User: The target is a TIGR03792 family protein from Spirulina.

Target sequence: MINEWLRFRVNPELREKFIQLDQEIWDGAIATAPGYLGKEVWLGESPDEVVVIVHWESYPLWKSVPQDLVDATEAEFSAQMGAENYQLLEGRGYSIRKLPHN

Starting nanobody, numbered sequentially along the chain: QVQLQESGGGLEQPGGSLRLSCATSGVTSSSNDLGWYRQAPGKQRELVATFLSGGDTIYADFVEGRFTISRDNAKNTVYLQMNGLRPEDTAVYYCHAEEITKPGGRGDEYWGQGTQVTVSS

Predicted complex (target, then binder):
Amino acid sequence: MINEWLRFRVNPELREKFIQLDQEIWDGAIATAPGYLGKEVWLGESPDEVVVIVHWESYPLWKSVPQDLVDATEAEFSAQMGAENYQLLEGRGYSIRKLPHN
Amino acid sequence: QVQLQESGGGLEQPGGSLRLSCATSGVTSSSNDLGWYRQAPGKQRELVATFLSGGDTIYADFVEGRFTISRDNAKNTVYLQMNGLRPEDTAVYYCHAEEITKPGGRGDEYWGQGTQVTVSS
Repeated sequence: MINEWLRFRVNPELREKFIQLDQEIWDGAIATAPGYLGKEVWLGESPDEVVVIVHWESYPLWKSVPQDLVDATEAEFSAQMGAENYQLLEGRGYSIRKLPHN
Repeated sequence: QVQLQESGGGLEQPGGSLRLSCATSGVTSSSNDLGWYRQAPGKQRELVATFLSGGDTIYADFVEGRFTISRDNAKNTVYLQMNGLRPEDTAVYYCHAEEITKPGGRGDEYWGQGTQVTVSS
């Protein structure tokens, strides 16, 4: 199981809008993708930081999401959010060694 | 600019070993997934092994402990040590780097030219 970890800087007045649009647009596009297991959104140290963590069953399934879907989804998100209001600072992949309780 | 160049392919007997090398430039371990894919005739490229940008390693199931990915950051080189070679390992092996830029799918990808590995039947 793999985490896709994305750290954003956002306009702090629009952080809740960022989170709402992420749910409506990005989750709407990828939640039915093979291997999608869920998403977490973490609030950072300051009001201008958001961390998005996507859980994937496997690295190949994560990487199999069609690129034209990804690109179109980002274009829609950017158009609604306003490109000047957020910036991806870094993205990383992490292996999961232990699953959370449930 | 990212550049990737493979070497070390060749012809080997079943059970033999090869070590592939990939010289890299413009790649950092904290910014990129970096690893190896292969493509057999008539098949799609498939993952062999990769370093994740988060620091861990992923191996495809078919590797079954026979291959080991390693790197030497001082030499900007990633290696694939292939042991216990089988005829089905015959393929072109590609060095691959990727930056994660969006949720899901592929980010920005870079490929080497490939190096042929042939394992006699």

Reply: All structures and binding outcomes here are computational predictions, and none has been measured.

User: The first trial is G105S in the binder's CDR3, where glycine makes a backbone hydrogen bond with target W62. What happens?

Reply: The design ranks worse, so the starting sequence stays. Serine rests against target V65 and V70, but the W62 bond disappears, as does one from binder R106 to target Q67. Glycine may allow a loop shape that serine disturbs here.

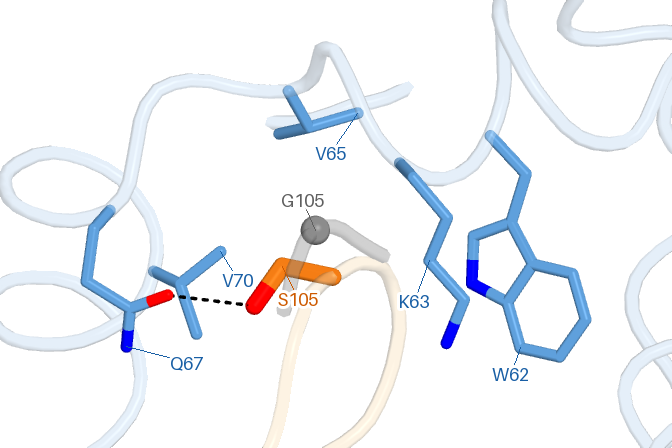
G105S near target W62, V65 and V70, with the old side chain gray, the new one orange and target residues blue. Dashes in these pictures mark polar contacts in a single prediction; the discussion ignores those that don't recur across predictions.

User: What about S30D, G104Y and G105S together? Binder S30 in CDR1 grazes target R92, while G104 and G105 bond through their backbones to target E4 and W62.

Reply: This ranks better and becomes the best design so far. Y104 keeps the E4 bond, nestles among target W26, I30, K39, V54 and W56, and hydrogen-bonds to K39. Binder D30 makes a backbone bond to target R92, and S105 touches target V65. Tyrosine filling a largely hydrophobic pocket is a plausible explanation, though its effect is not isolated.

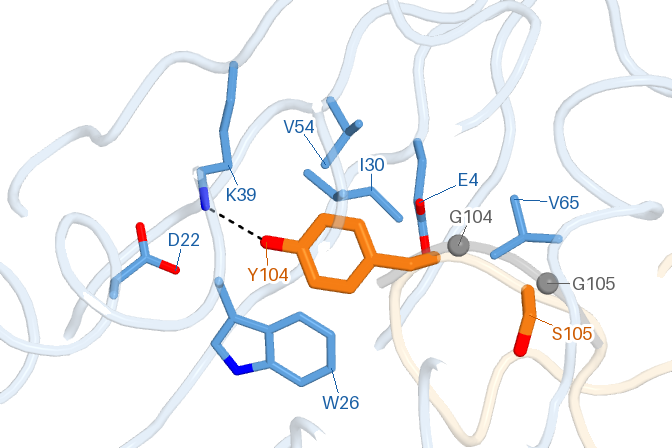
G104Y and G105S with target E4, W26, I30, K39, V54 and V65.

User: Binder I58 in CDR2 lies against target Y59. How does I58V do?

Reply: The ranking hardly moves, and I58 stays. Valine still reaches Y59, so the extra carbon seems to matter little.

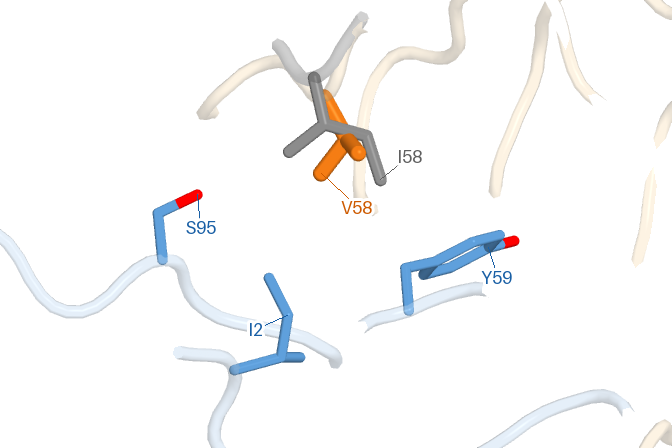
I58V beside target I2, Y59 and S95.

User: Next come D30Y, E98G and G107A. Binder D30 bonds to target R92, E98 in CDR3 forms a salt bridge with target K63, and G107 has no stable contact.

Reply: That combination ranks far worse. Neither Y30 nor G98 holds a contact, and A107 only brushes target Q67. Losing the charge pair with K63 is a likely cost, but the other mutations may contribute.

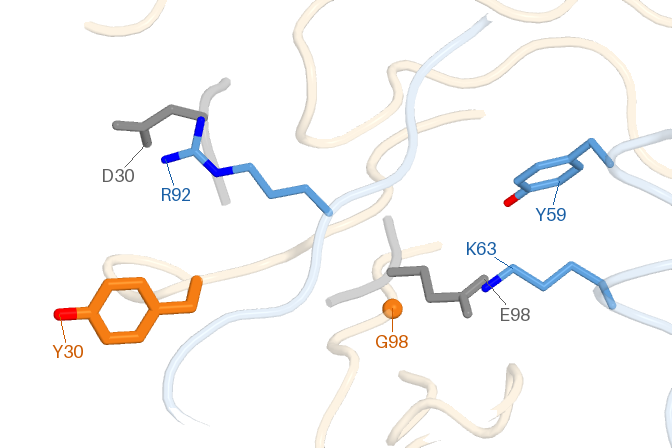
E98G and D30Y with target Y59, K63 and R92.

User: And P103D with S105T? Binder P103 sits on target L6, and S105 on target V65.

Reply: The pair ranks worse. D103 leaves L6 and scarcely reaches target E74 and L88. T105 adds contact with target V70 and backbone bonds to E4 and W62, while binder Y104 loses its hold on target E4 and I30. A carboxylate probably suits the hydrophobic L6 patch poorly, and threonine may shift the loop.

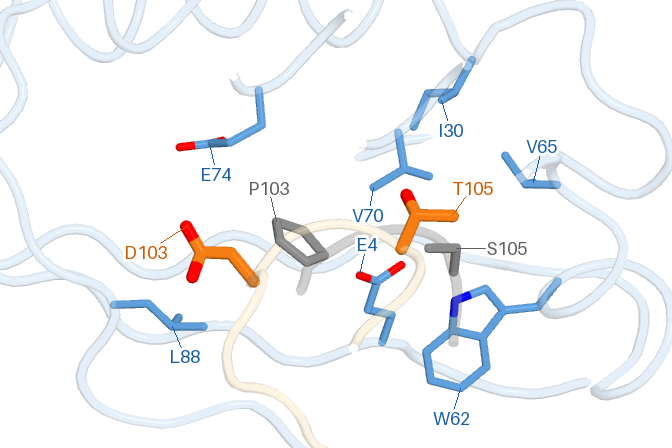
S105T and P103D with target E4, I30, W62, V65, V70, E74 and L88.

User: What if that serine against target V65 changes alone, as S105V?

Reply: It ranks worse, even though valine touches target W62, V65 and V70 and makes backbone bonds to E4, W62 and K63. Binder Y104 loses its bond to target E4, and P103 slips off target L6. As with threonine, a branched side chain seems to gain contacts at its neighbors' expense.

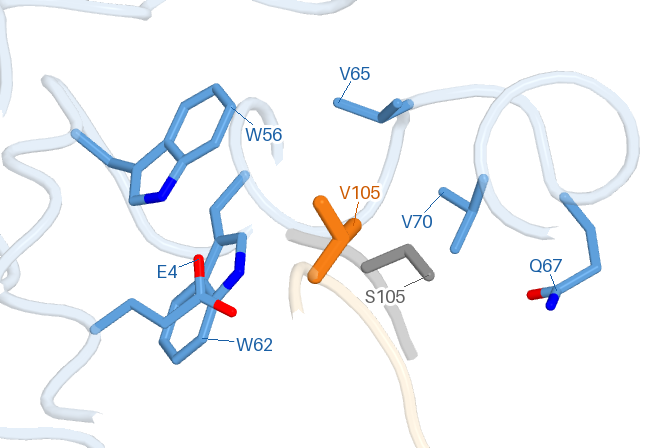
S105V among target E4, W62, V65 and V70.

User: How about S53W and E98I? Binder S53 in CDR2 hydrogen-bonds to the backbone of target G93, and E98 pairs with target K63.

Reply: The result ranks far worse. W53 lies on target R92 and Y94, but both S53's and binder G54's bonds to G93 are gone. I98 touches K63 without complementing its charge. The missing salt bridge, the bulk against the target strand, or both could be responsible.

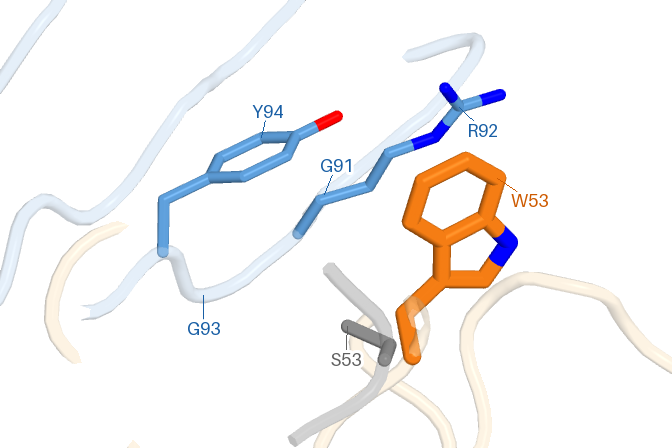
S53W beside target G91, R92, G93 and Y94.

User: Binder D56 in CDR2 touches and hydrogen-bonds to target S95, and forms a salt bridge with target R97. What does D56Y do?

Reply: It ranks about the same and is not adopted. Tyrosine keeps only the packing on S95, which suggests those polar links add little, perhaps because water competes for them.

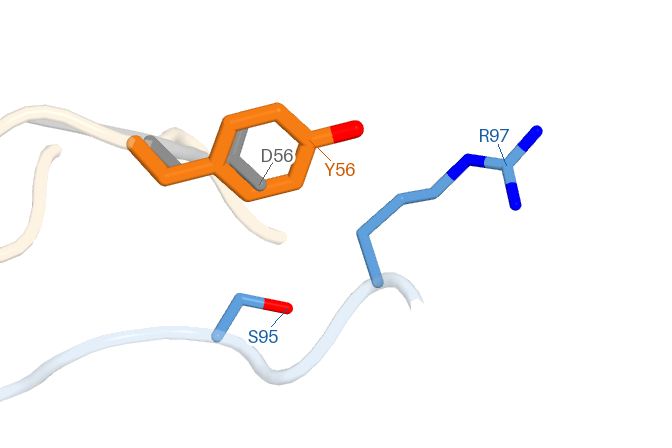
D56Y with target S95 and R97.

User: Now R106K. This CDR3 arginine leans on target K63 and makes a backbone bond to target Q67.

Reply: Lysine ranks better, giving a new best design so far. It keeps the positive charge and the K63 contact but gains no new partner, so the contacts do not explain the improvement.

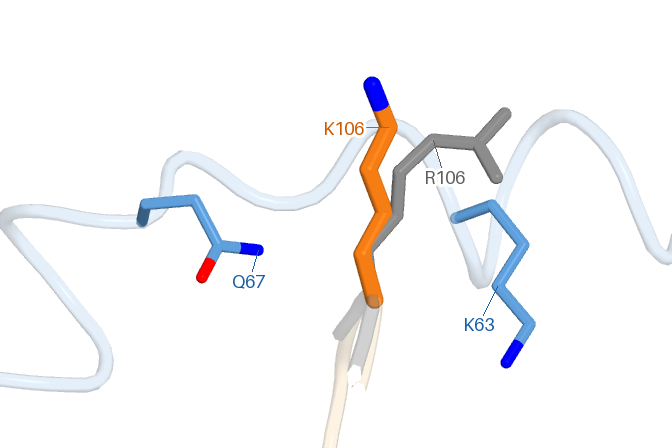
R106K next to target K63 and Q67.

User: Take D30E, L52P and Y104R. Binder D30 bonds to target R92, L52 in CDR2 covers target Y59, G93, Y94 and S95, and Y104 occupies the pocket by target W26 and K39.

Reply: This ranks far worse, and no reliable bound arrangement is predicted, so there are no new contacts to read. Proline could distort CDR2, and arginine could be unwelcome near K39, but the effects cannot be separated.

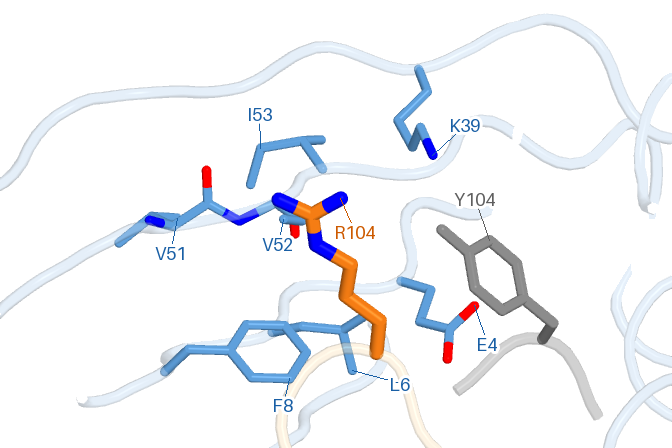
Y104R, with the variant overlaid on the earlier design's pose, near target E4, L6, F8 and K39.

User: What of I58V, Y104G and K106Y? Binder I58 touches target Y59, Y104 fills its pocket, and K106 rests on target K63.

Reply: Together they rank far worse. V58 keeps its contact, and Y106 touches target K63 and Q67 and bonds to the K63 backbone. G104, however, only skims target E4, L6, W26 and W62. Since I58V was neutral earlier, the emptied pocket is the leading suspect, with K106Y possibly adding to the loss.

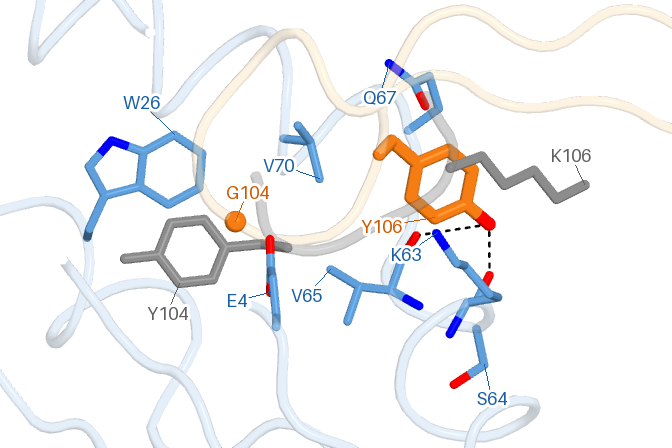
Y104G and K106Y with target E4, W26, K63 and Q67.

User: And L52P by itself, replacing the leucine across target Y59 and G93 through S95?

Reply: Alone it ranks worse. Of those residues proline reaches only G93, and binder S53 and D56 lose their hydrogen bonds to target G93 and S95. Its short, rigid ring probably both covers less surface and reshapes the loop.

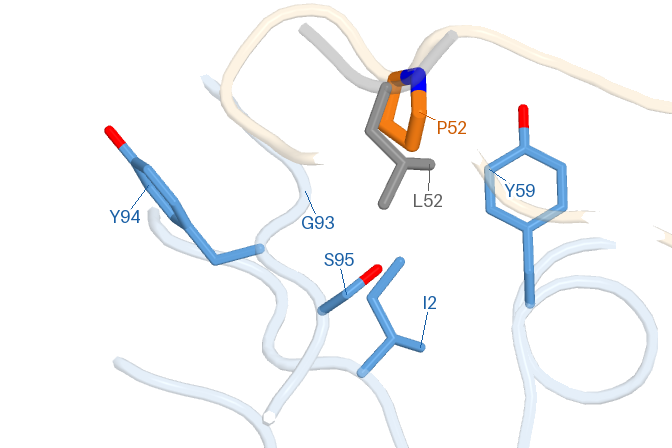
L52P with target Y59, G93, Y94 and S95.

User: Consider S53I, G54W and E98L. Binder S53 touches target R92, both S53 and G54 bond to the target G93 backbone, and E98 pairs with target K63.

Reply: The design ranks far worse. I53 hardly meets the target, W54 leans on R92, and both G93 bonds vanish. L98 touches K63 but cannot form a salt bridge. Every replacement of E98 so far accompanies a large drop, which suggests its charge matters, although it never changes alone.

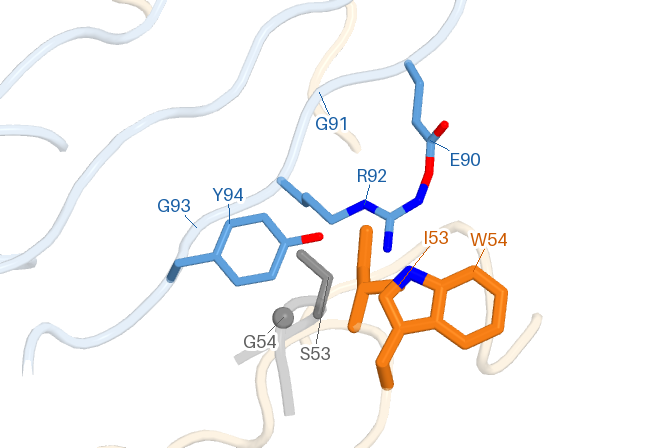
S53I and G54W along target E90 through Y94.

User: How do G54L and Y104R fare? Binder G54 has that backbone bond to target G93, and Y104 packs in the pocket and bonds to target K39.

Reply: They rank far worse. L54 touches target R92 and Y94 but gives up the G93 bond. R104 reaches target L6 and W26 and forms a salt bridge with D22, yet sits close to the positive K39. Repulsion and lost aromatic packing may outweigh the new charge pair, and CDR2 may suffer too.

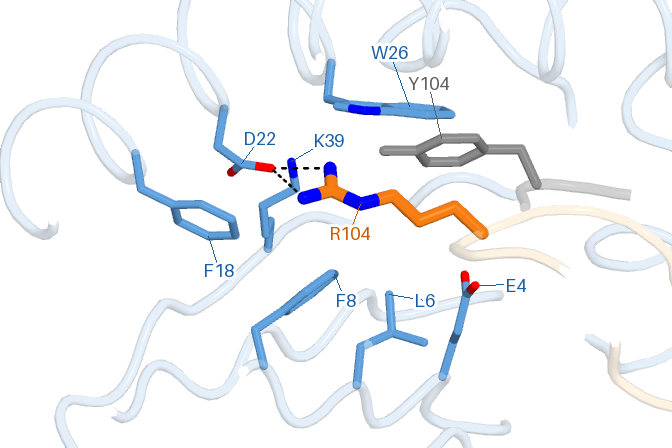
Y104R, with the old binder overlaid on the new pose, near target L6, D22, W26 and K39.

User: Then Y104S, S105G and K106R? Binder Y104 is in the pocket, S105 now hydrogen-bonds to target Q67 and the V65 backbone, and K106 touches target K63.

Reply: This set ranks worse. S104 retains only the backbone bond to target E4, G105 bonds to target W62 and K63, and R106 still touches K63. Serine is probably too small for the pocket, and the trial also undoes the favorable R106K.

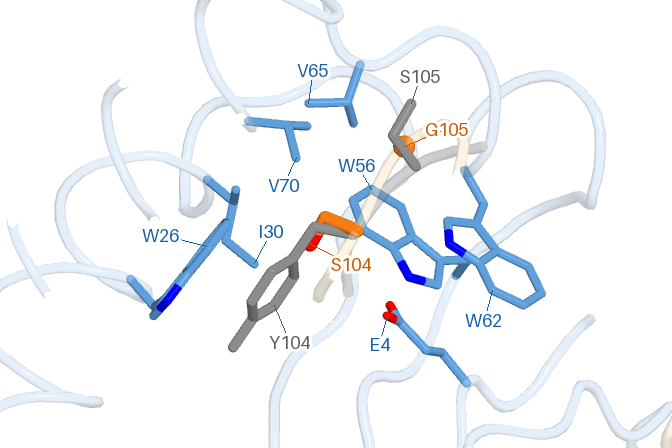
Y104S and S105G with target E4, W26, I30, W56, W62 and V65.

User: What about S53D with Y104W? Binder S53 contacts target R92 and G93, and Y104 contacts target E4, W26, I30, K39, V54 and W56.

Reply: The pair ranks far worse. D53 forms a salt bridge with R92, but the binder's bonds to G93 are lost. W104 keeps E4, W26, I30 and V54 while losing K39 and W56. Tyrosine's shape and hydroxyl may fit better than a larger ring, though S53D could share the blame.

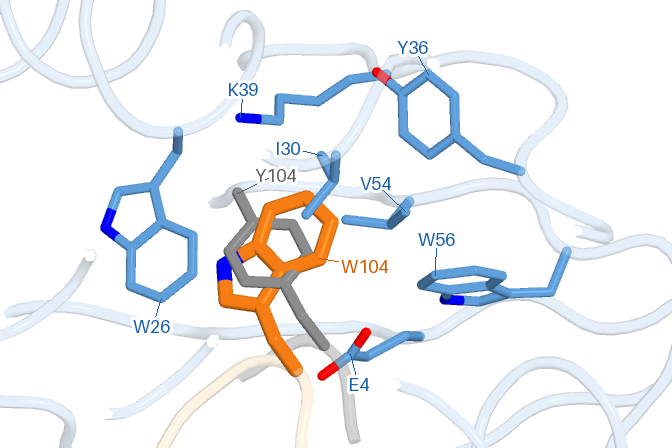
Y104W among target E4, W26, I30, K39, V54 and W56.

User: Next are S53L and I100Q. Binder S53 touches target R92 and bonds to G93, while I100 in CDR3 lies against target W62, G91 and R92.

Reply: This ranks better, and both mutations join the best design so far. Q100 hydrogen-bonds to target K63 and still touches G91. L53 rests on R92 without the G93 bond, so that bond is evidently dispensable here. Binder L47 gains contact with target P60, and L52 with target I2. A second polar partner for K63 may help, but neither mutation is tested alone.

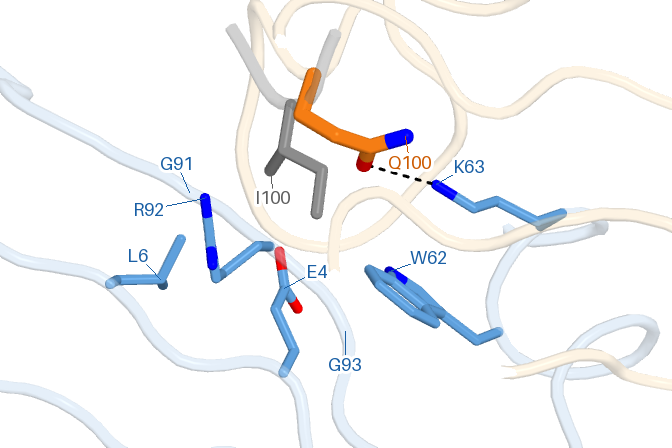
I100Q with target W62, K63, G91 and R92.

User: Binder K102 in CDR3 forms a salt bridge with target D71. What happens with K102E?

Reply: It ranks worse, so lysine stays. Glutamate touches target V70 but lies near the negative D71, probably turning attraction into repulsion.

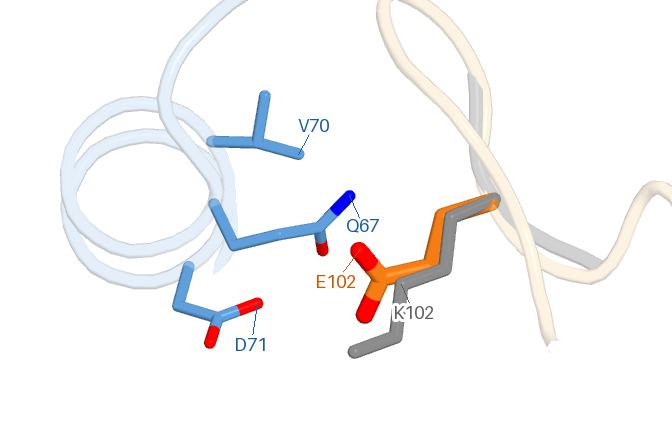
K102E near target Q67, V70 and D71.

User: Which design is best overall, and what does this target want from a binder?

Reply: The best carries S30D, S53L, I100Q, G104Y, G105S and R106K. It ranks far better than the start, with a confidently predicted interface.

Final sequence: QVQLQESGGGLEQPGGSLRLSCATSGVTSDSNDLGWYRQAPGKQRELVATFLLGGDTIYADFVEGRFTISRDNAKNTVYLQMNGLRPEDTAVYYCHAEEQTKPYSKGDEYWGQGTQVTVSS

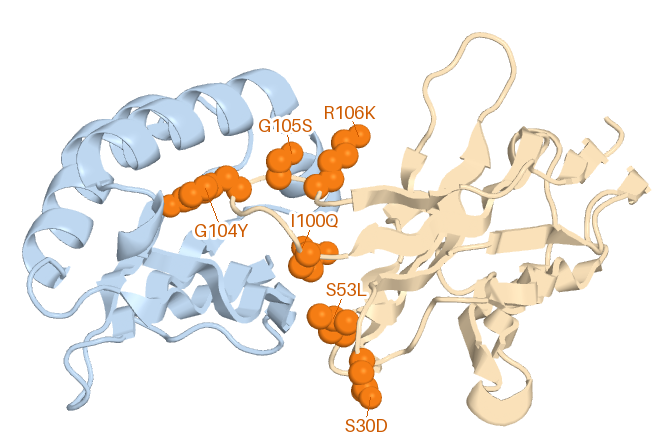
The whole final complex, with the target pale blue, the binder pale orange and side chains that differ from the start as orange spheres.

The predictions favor an interface carried largely by CDR3. Tyrosine at binder position 104 fills the pocket of target W26, I30, V54 and W56 and bonds to K39 and E4. Beside it, P103 covers target L6, and a small serine at 105 meets target V65 and Q67, though that serine ranks worse when added alone to the start. Around this core, the favored partners are binder E98 and Q100 for target K63, K102 for target D71, and K106 against target K63 and Q67. In CDR2, leucine at 52 covers target I2 and Y59, and leucine at 53 rests on target R92, while positions 56 and 58 tolerate the changes tried.

The clearest things to avoid, each tested alone, are proline at binder position 52, valine at 105 and glutamate at 102. Combined mutations also argue against replacing Y104, removing the charge at 98, putting an acid at 103 or adding bulk at 54. Extra contacts do not guarantee better predicted binding, especially when they displace their neighbors.